The target is a DUF6165 family protein from the bacterium Methylocystis sp. MJC1, and the sequence used may be only one domain of it. The binder is a nanobody of 115 residues. Poses, contacts and changes in binding are all outputs of a computational model; none was observed in an experiment.

Target sequence: MTNRQSISGNNEPLMLPASIGELFDRISILELKEHHIADVKKLSNVRQELKLLRETECRLRLATSDLASVRRELAEVNAALWAIEDEIRECERRGDFGSRFIELARSVYLQNDRRSALKYRLNQLCGSSLVEEKSYC

Starting binder sequence: QVQLQESGGGLVQAGGSLRLSCAASGSIPSNAQFTWYRQAPGKQREWVATMIGDSIKFYASSVEGRFTLSRDNAKNTVYLQMNSLKPEDTAVYYCNLFQRRAFYWGQGTQVTVSS

Predicted complex (target, then binder):
Amino acid sequence: MTNRQSISGNNEPLMLPASIGELFDRISILELKEHHIADVKKLSNVRQELKLLRETECRLRLATSDLASVRRELAEVNAALWAIEDEIRECERRGDFGSRFIELARSVYLQNDRRSALKYRLNQLCGSSLVEEKSYC
Amino acid sequence: QVQLQESGGGLVQAGGSLRLSCAASGSIPSNAQFTWYRQAPGKQREWVATMIGDSIKFYASSVEGRFTLSRDNAKNTVYLQMNSLKPEDTAVYYCNLFQRRAFYWGQGTQVTVSS
């Protein structure tokens, strides 16, 4: 239907719905940042956001075994994207735009396609039908 | 309708080597993504290694330096060379193909590493 961005007050933050797949995707990205970031202030901010998202996950009381497997696949895709983008930046720094650079650049969108498919599977495993039933009432 | 067939599993002593094959039927794009997973009894399936196209390879830390991916495009086959095998590598190994927004799974091949 109409995609509305409701603003309930002049100074209140805009709140948007997020899927379960988006929740887990963000958790996995923050876990990578936590592992790689050395800056103490940035790391503190990452850990605070991660704590809030994990509390949200806990409140959802999600069933676990198939979910855990797909979450690990999503985390590995995000780790691969992290490594690919690091290597692309190194190629850029060296001015090396040969076949390796092209393969890396193509891999970004291929991995993003896989990431999207995994997020979709997470939404299905976490009971998208329950959310849809409430939406259709 | 792509079908995957894993082969090359078996029983090997610790320190030994095996080479797994994952052969795909049908037409496979050069940019297809092949992934090996493994599942030990009573454990959850774990990621082992991913190959994107011809040259982009990633490995789980538990296998890095011991396992090597390769690809034979003429045979539509990806290989996992497993060296310095440990009892902890004992599992059913599954090949996964991701292409055109779909996942395809093989039936698995058993690897057993005795001490």

Residues are numbered sequentially along each chain, so the binder numbers do not follow an antibody scheme. The target site was a helical surface crowded with charge. Arginines (R72, R100, R106, R114, R121) and acids (D66, E73, E76, E103, D113) were interspersed with smaller greasy spots such as A80, I84, L104, L110 and A117. Such a surface offers many hydrogen-bonding partners but few broad hydrophobic areas.

## Trial 1: F98L

This mutation replaced a large aromatic residue in the binder's CDR3 with a smaller, aliphatic one. The model had not settled on a dependable placement for the starting binder, so no contacts could be assigned to F98.

The binder bearing F98L was predicted to engage the target less tightly than the parent sequence did. The variant had no dependable placement either, so the contacts do not explain the drop. The parent sequence stayed as it was.

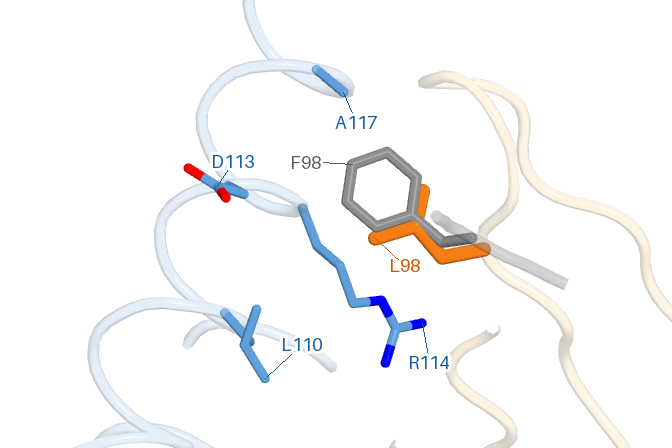
Close-up of F98L, with the old side chain in gray, the new one in orange and target residues L110, D113, R114 and A117 in blue. Each close-up shows one of several predicted models, with close polar atoms joined by dashes; some don't hold up in repeat predictions, and the text doesn't count them.

## Trial 2: F58Q

F58 sat in CDR2. Here too, the parent sequence gave no reliable contacts for the old residue. The mutation exchanged an aromatic ring for a polar amide side chain.

The F58Q variant showed improved predicted binding to the target, and the mutation was carried forward. Q58 was modelled with its side chain hydrogen-bonded to the backbone of target A80 and resting against the same residue. A likely reason is polarity: glutamine can form a hydrogen bond of this kind, and phenylalanine cannot.

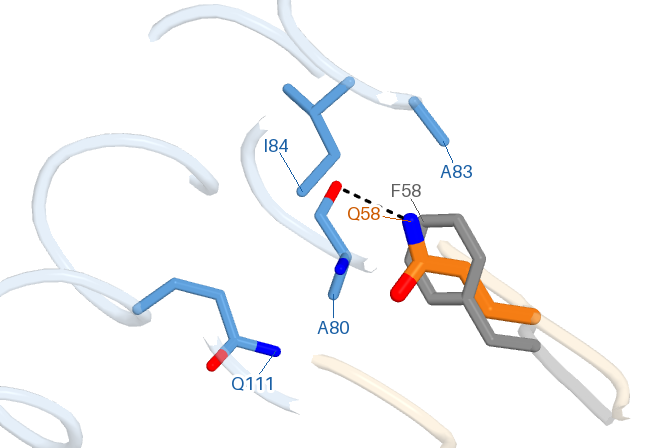
Close-up of F58Q with target residues A80, A83, I84 and Q111.

## Trial 3: G53T

G53, also in CDR2, had no steady contact with the target. Threonine added a small side chain with both a hydroxyl and a methyl group.

With G53T, the computed hold of the binder on the target tightened, and the mutation joined the parent sequence. T53 made only light contact with target E103, R106, S107 and L110. Nearby, binder I56 gained packing against R100 and S107, while the hydrogen bonds from S55 to E103 and from Q58 to the A80 backbone were lost. The gain probably reflects a small side chain filling space that glycine left empty, though the contacts themselves were slight.

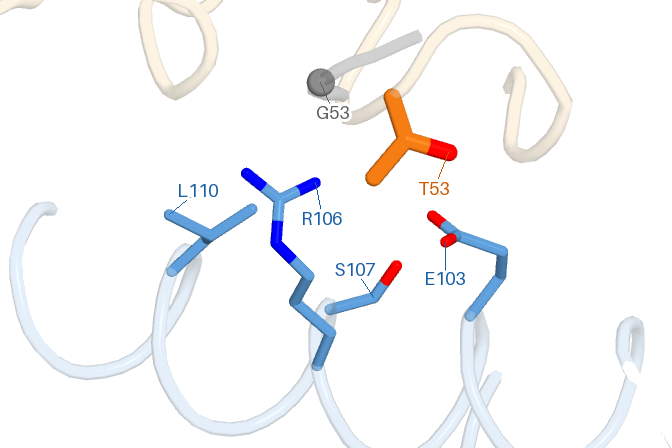
Close-up of G53T with target residues E103, R106, S107 and L110.

## Trial 4: I56L

In the parent sequence, I56 of CDR2 lay against target R100, E103, L104 and S107. Leucine has the same size and a similar greasiness, but branches at a different point.

Following I56L, this binder was predicted to bind the target far more weakly, and the mutation was dropped. L56 now sat against A83 and I84 instead. Binder I52 picked up contacts with A80 and I84, and Q33 gained a hydrogen bond to Q111, but Q33 lost its hydrogen bond to the L110 backbone and its packing there. The backbone hydrogen bond from R45 to R72 also went. Since hydrophobicity barely changed, side-chain shape is the likelier cause.

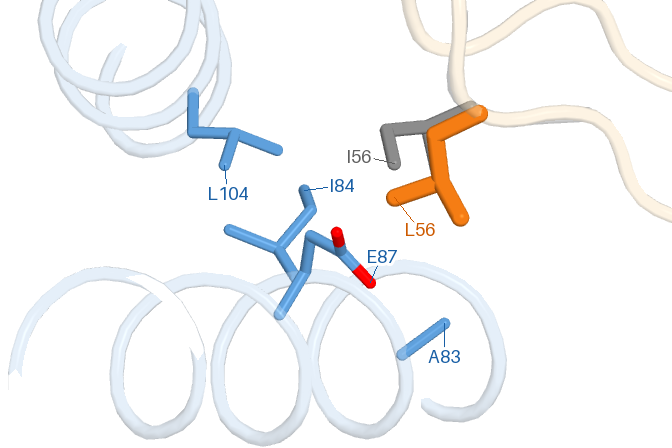
Close-up of I56L, with the old binder laid onto the new pose, and target residues A83, I84, E87 and L104.

## Trial 5: T50I, F98V and F103G

Three mutations were made together. T50 in CDR2 lightly touched target R114. In CDR3, F98 packed against D113, R114 and A117, and F103 against R114, A117 and L118.

Applied to this binder, the three mutations together were predicted to be strongly detrimental to binding the target. The parent sequence was kept. The model no longer found a dependable placement, so no new contacts can be read. F103G removed an entire side chain that had been packing, which may have contributed, but the trial cannot divide the blame among the three.

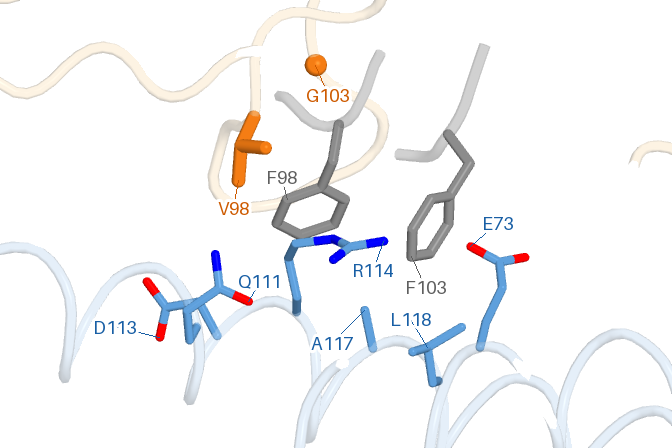
Close-up of F98V and F103G with target residues E73, Q111, D113, R114, A117 and L118.

## Trial 6: F34M

F34 was in CDR1 and made no steady contact with the target. The mutation swapped its aromatic ring for a flexible, still hydrophobic chain.

The binder bearing F34M was predicted to engage the target far less tightly than the parent sequence did, and it was set aside. Its placement was no longer dependable. With no direct contact to lose, any role for F34 was probably indirect, and the contacts do not show what it was.

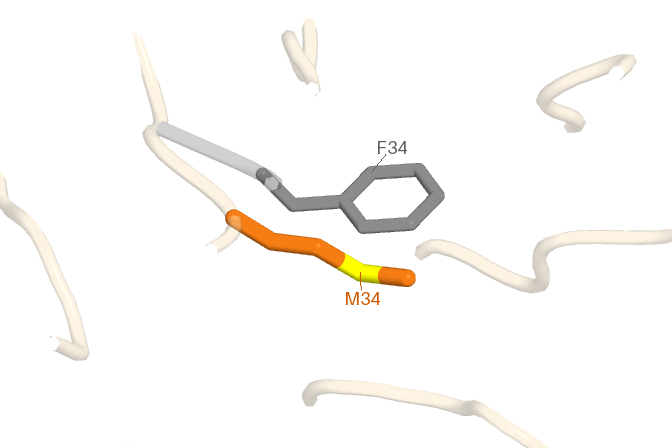
Close-up of F34M, where no target residue is close enough to be drawn.

## Trial 7: T53V, F98K and F103H

This trial again combined three mutations. T53 lightly touched target E103, R106, S107 and L110; F98 and F103 packed around R114 and A117, with F98 also meeting D113 and F103 meeting L118.

The variant with T53V, F98K and F103H showed reduced predicted binding to the target, so the parent sequence stood. The binder was modelled in a different pose. K98 formed a salt bridge with D86 and E90, H103 hydrogen-bonded to E90, and V53 lightly touched E76, A79 and A80. The new positive charge probably drew the loop towards those acids, but these polar contacts did not make up for what was lost. The separate effects remain unknown.

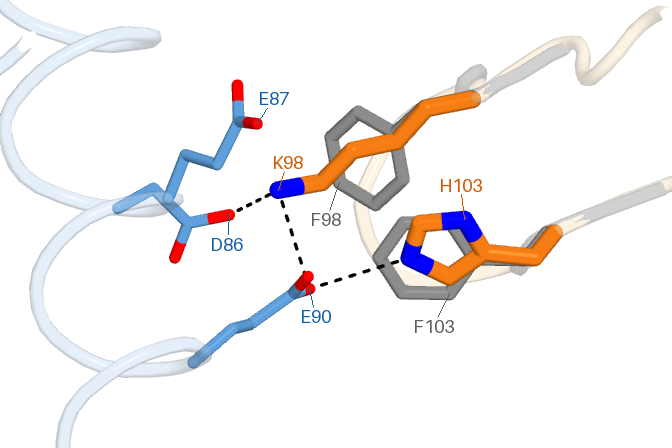
Close-up of F98K and F103H, with the old binder laid onto the new pose, and target residues D86, E87 and E90.

## Trial 8: Q33Y

Q33 in CDR1 hydrogen-bonded through its side chain to the backbone of target L110 and packed against that residue. Tyrosine kept some polarity but brought a much bulkier ring.

With Q33Y, the predicted hold of the binder on the target loosened greatly, and the mutation was not kept. No dependable placement remained. The extra bulk may not have fitted where glutamine had sat close to L110.

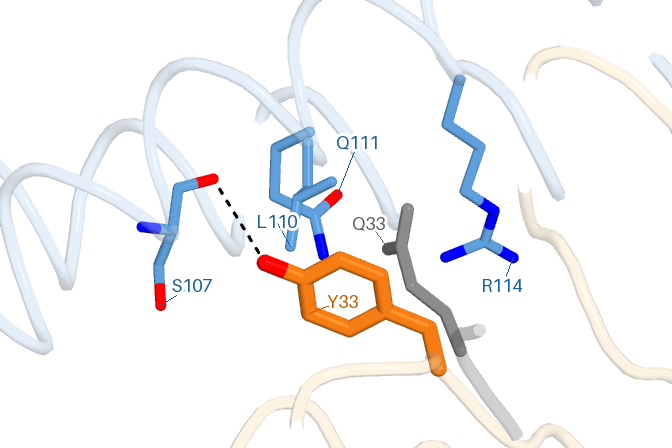
Close-up of Q33Y with target residues S107, L110, Q111 and R114.

## Trial 9: N31F

N31, in CDR1, rested against target L110. Phenylalanine offered a larger, greasy surface in place of a compact polar one.

Following N31F, this binder was predicted to bind the target far more weakly, and the parent sequence was retained. The modelled placement was lost. Although L110 is hydrophobic, it has R106 for a neighbour, and a large nonpolar ring was probably a poor match for that mixed setting.

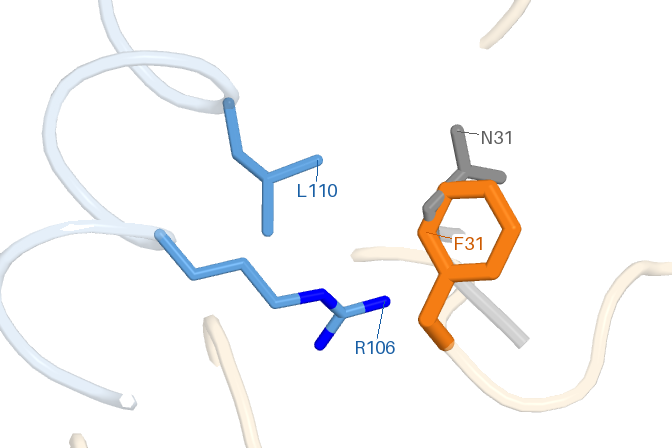
Close-up of N31F, with the variant laid onto the earlier design's pose, and target residues R106 and L110.

## Trial 10: F98I

F98 still packed against target D113, R114 and A117. Isoleucine kept the position hydrophobic but was smaller and not aromatic.

Applied to this binder, F98I was predicted to be highly detrimental to binding the target, and it was discarded. The binder no longer had a dependable placement. Hydrophobicity alone was evidently not enough in the model; the change in size and shape is a plausible cause.

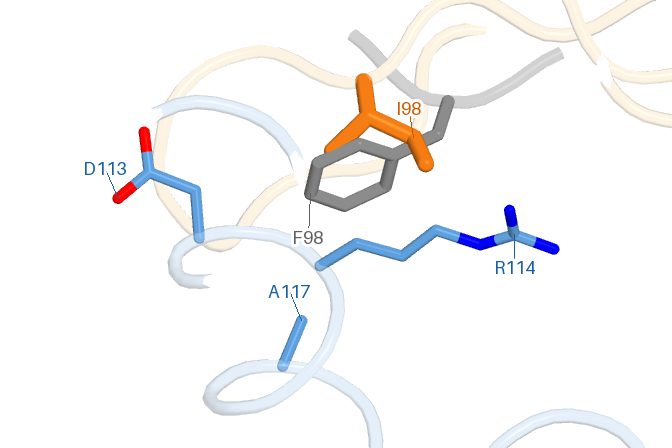
Close-up of F98I with target residues D113, R114 and A117.

## Trial 11: F98E

The same CDR3 position, with the same contacts to D113, R114 and A117, now received a negatively charged side chain.

The binder bearing F98E was predicted to engage the target far less tightly than the parent sequence did. It was not carried forward, and its placement was not dependable. R114 might have welcomed a negative charge, but D113 would repel it and A117 offers it nothing, which may be why the exchange failed.

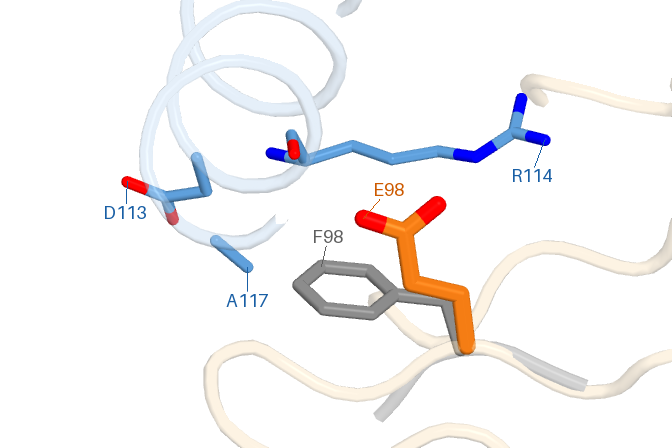
Close-up of F98E, with the variant laid onto the earlier design's pose, and target residues D113, R114 and A117.

## Trial 12: S55Y

S55 in CDR2 made a hydrogen bond to target R100 through its backbone, not its side chain. Tyrosine put a large aromatic group at this point.

The S55Y variant showed greatly reduced predicted binding to the target, and the parent sequence was unchanged. Y55 packed against E103, and binder Y37 gained a hydrogen bond to E73. In exchange, I56 lost its packing against R100, and Q44 and R45 lost their contacts with R72. The bulk of tyrosine probably disturbed its surroundings more than its own contact repaid.

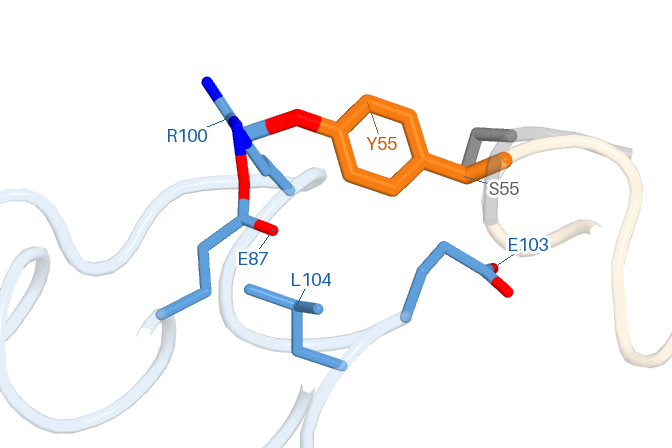
Close-up of S55Y with target residues E87, R100, E103 and L104.

## Trial 13: I56M

I56 was again packed against target R100, E103, L104 and S107. Methionine is hydrophobic too, but longer, unbranched and more flexible.

With I56M, the predicted hold of the binder on the target loosened greatly, and isoleucine was kept. No dependable placement was found. As with leucine, a hydrophobic side chain of another shape did not substitute, so shape again seems the likeliest factor.

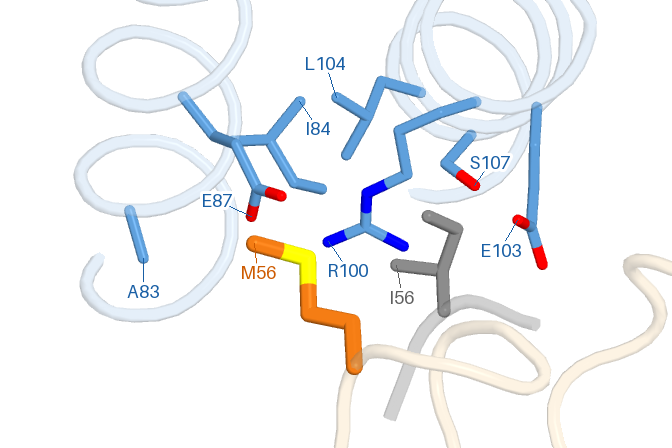
Close-up of I56M with target residues A83, I84, E87, R100, E103, L104 and S107.

## Trial 14: P29S, Q33H and F98L

Two CDR1 mutations were combined with one in CDR3. P29 had no steady contact with the target. Q33 hydrogen-bonded to the L110 backbone and packed there, and F98 lay against D113, R114 and A117.

Following these three mutations, this binder was predicted to bind the target far more strongly, and all three were carried forward. The pose shifted. S29 hydrogen-bonded to target R106, as did the unchanged S30 and N31. H33 hydrogen-bonded to S107 and Q111 and packed against both and L110, while L98 packed against L110 and R114. Contacts from Y37 to R114 and from Q44 to R72 were lost. The added polar contacts probably helped, but the trial does not show which mutation mattered most.

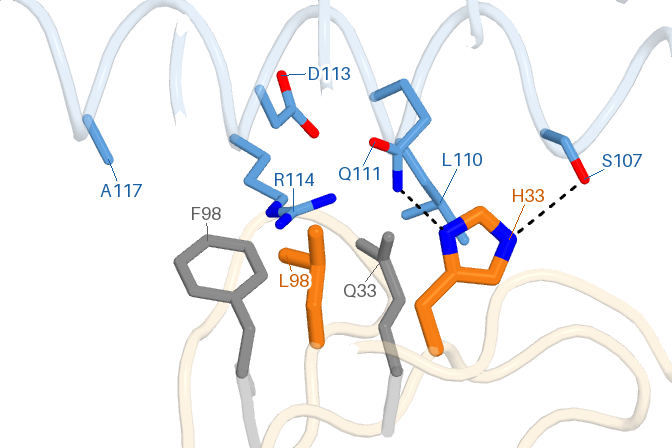
Close-up of Q33H and F98L with target residues S107, L110, Q111, D113, R114 and A117.

## Trial 15: I52N

I52 in CDR2 packed against target Q111. Asparagine replaced its greasy side chain with a shorter, polar one.

Applied to this binder, I52N was predicted to be highly detrimental to binding the target, and it was rejected. The dependable placement disappeared. Losing hydrophobic packing is the probable reason, even though Q111 is itself polar.

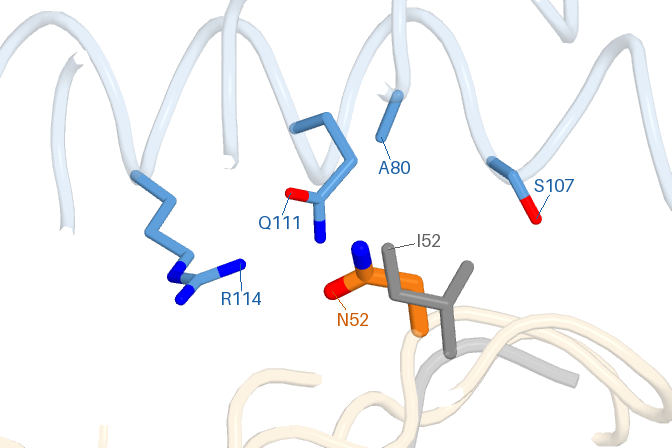
Close-up of I52N, with the variant laid onto the earlier design's pose, and target residues A80, S107, Q111 and R114.

## Trial 16: R100D

This was the binder's own R100, in CDR3, not the target residue of the same number. It only grazed target L110. The mutation reversed its charge.

The binder bearing R100D was predicted to engage the target far less tightly than the parent sequence did, so arginine stayed. D100 had no steady contact, and S30 and N31 lost their hydrogen bonds to target R106. Those losses fit the weaker prediction, but the contacts do not show how a change in CDR3 caused them.

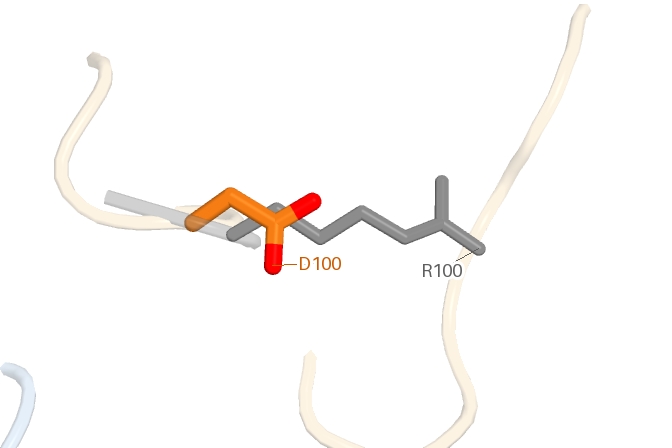
Close-up of R100D, with the old binder laid onto the new pose, where no target residue is close enough to be drawn.

## Trial 17: Q58F

Q58 hydrogen-bonded through its side chain to the backbone of target E76, packed against E76, and also hydrogen-bonded to R114. The mutation restored the aromatic residue of the starting binder.

The Q58F variant showed greatly reduced predicted binding to the target, and glutamine was kept. No dependable placement remained. Phenylalanine cannot make the side-chain hydrogen bonds that glutamine made, which is the likely reason.

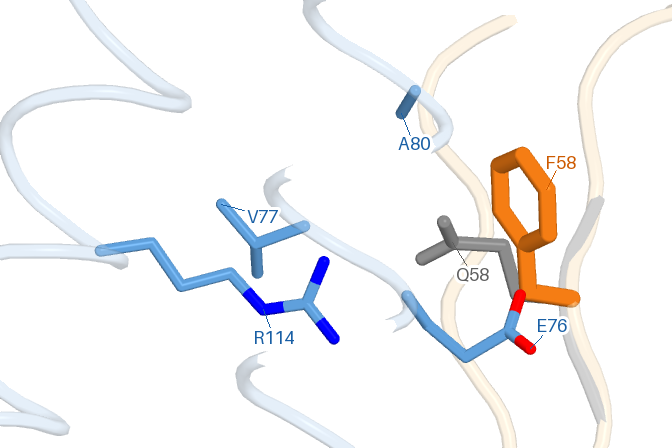
Close-up of Q58F, with the variant laid onto the earlier design's pose, and target residues E76, V77, A80 and R114.

## The best design

The best design was the one from trial 14, carrying P29S, Q33H, G53T, F58Q and F98L. It was predicted to bind far better than the starting binder, with a confidently modelled interface.

Final binder sequence: QVQLQESGGGLVQAGGSLRLSCAASGSISSNAHFTWYRQAPGKQREWVATMITDSIKQYASSVEGRFTLSRDNAKNTVYLQMNSLKPEDTAVYYCNLLQRRAFYWGQGTQVTVSS

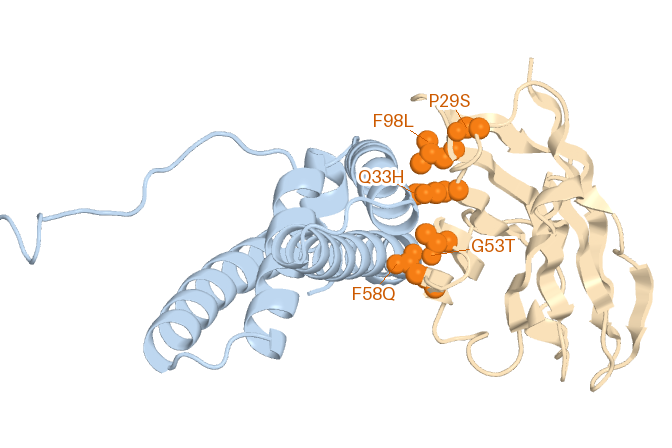
The whole final complex, with the target in pale blue, the binder in pale orange, and the side chains that differ from the start as orange spheres.

## What this target wants from a binder

The predictions favored small polar side chains in CDR1, where S29, S30 and N31 all hydrogen-bonded to target R106. Position 33 favored a polar residue able to reach S107 and Q111, as histidine did within its combination. Phenylalanine at 31 and tyrosine at 33 were both predicted to be costly.

In CDR2, glutamine at 58 had the clearest support: it was favored over phenylalanine in both directions, with hydrogen bonds to E76 and R114 in the final model. Isoleucine was favored at 56 over leucine and methionine, and at 52 over asparagine. Threonine was preferred to glycine at 53, and a small residue at 55 to tyrosine.

In CDR3, position 98 depended on context. Leucine looked worse alone in the starting binder but belonged to the best combination, while isoleucine and glutamate failed alone. F103 packed against R114 and A117, and was replaced only alongside other mutations, so its own worth is unproven. F34 and the binder's R100 are best left alone, although their contacts do not say why.

Overall, the predictions favored compact polar groups facing the target's arginines and E76, with well-shaped aliphatic residues between them. They disfavored added bulk in CDR1 and at position 55. One loose end is binder R45, which sits near target R121 with the same charge; no trial tested it.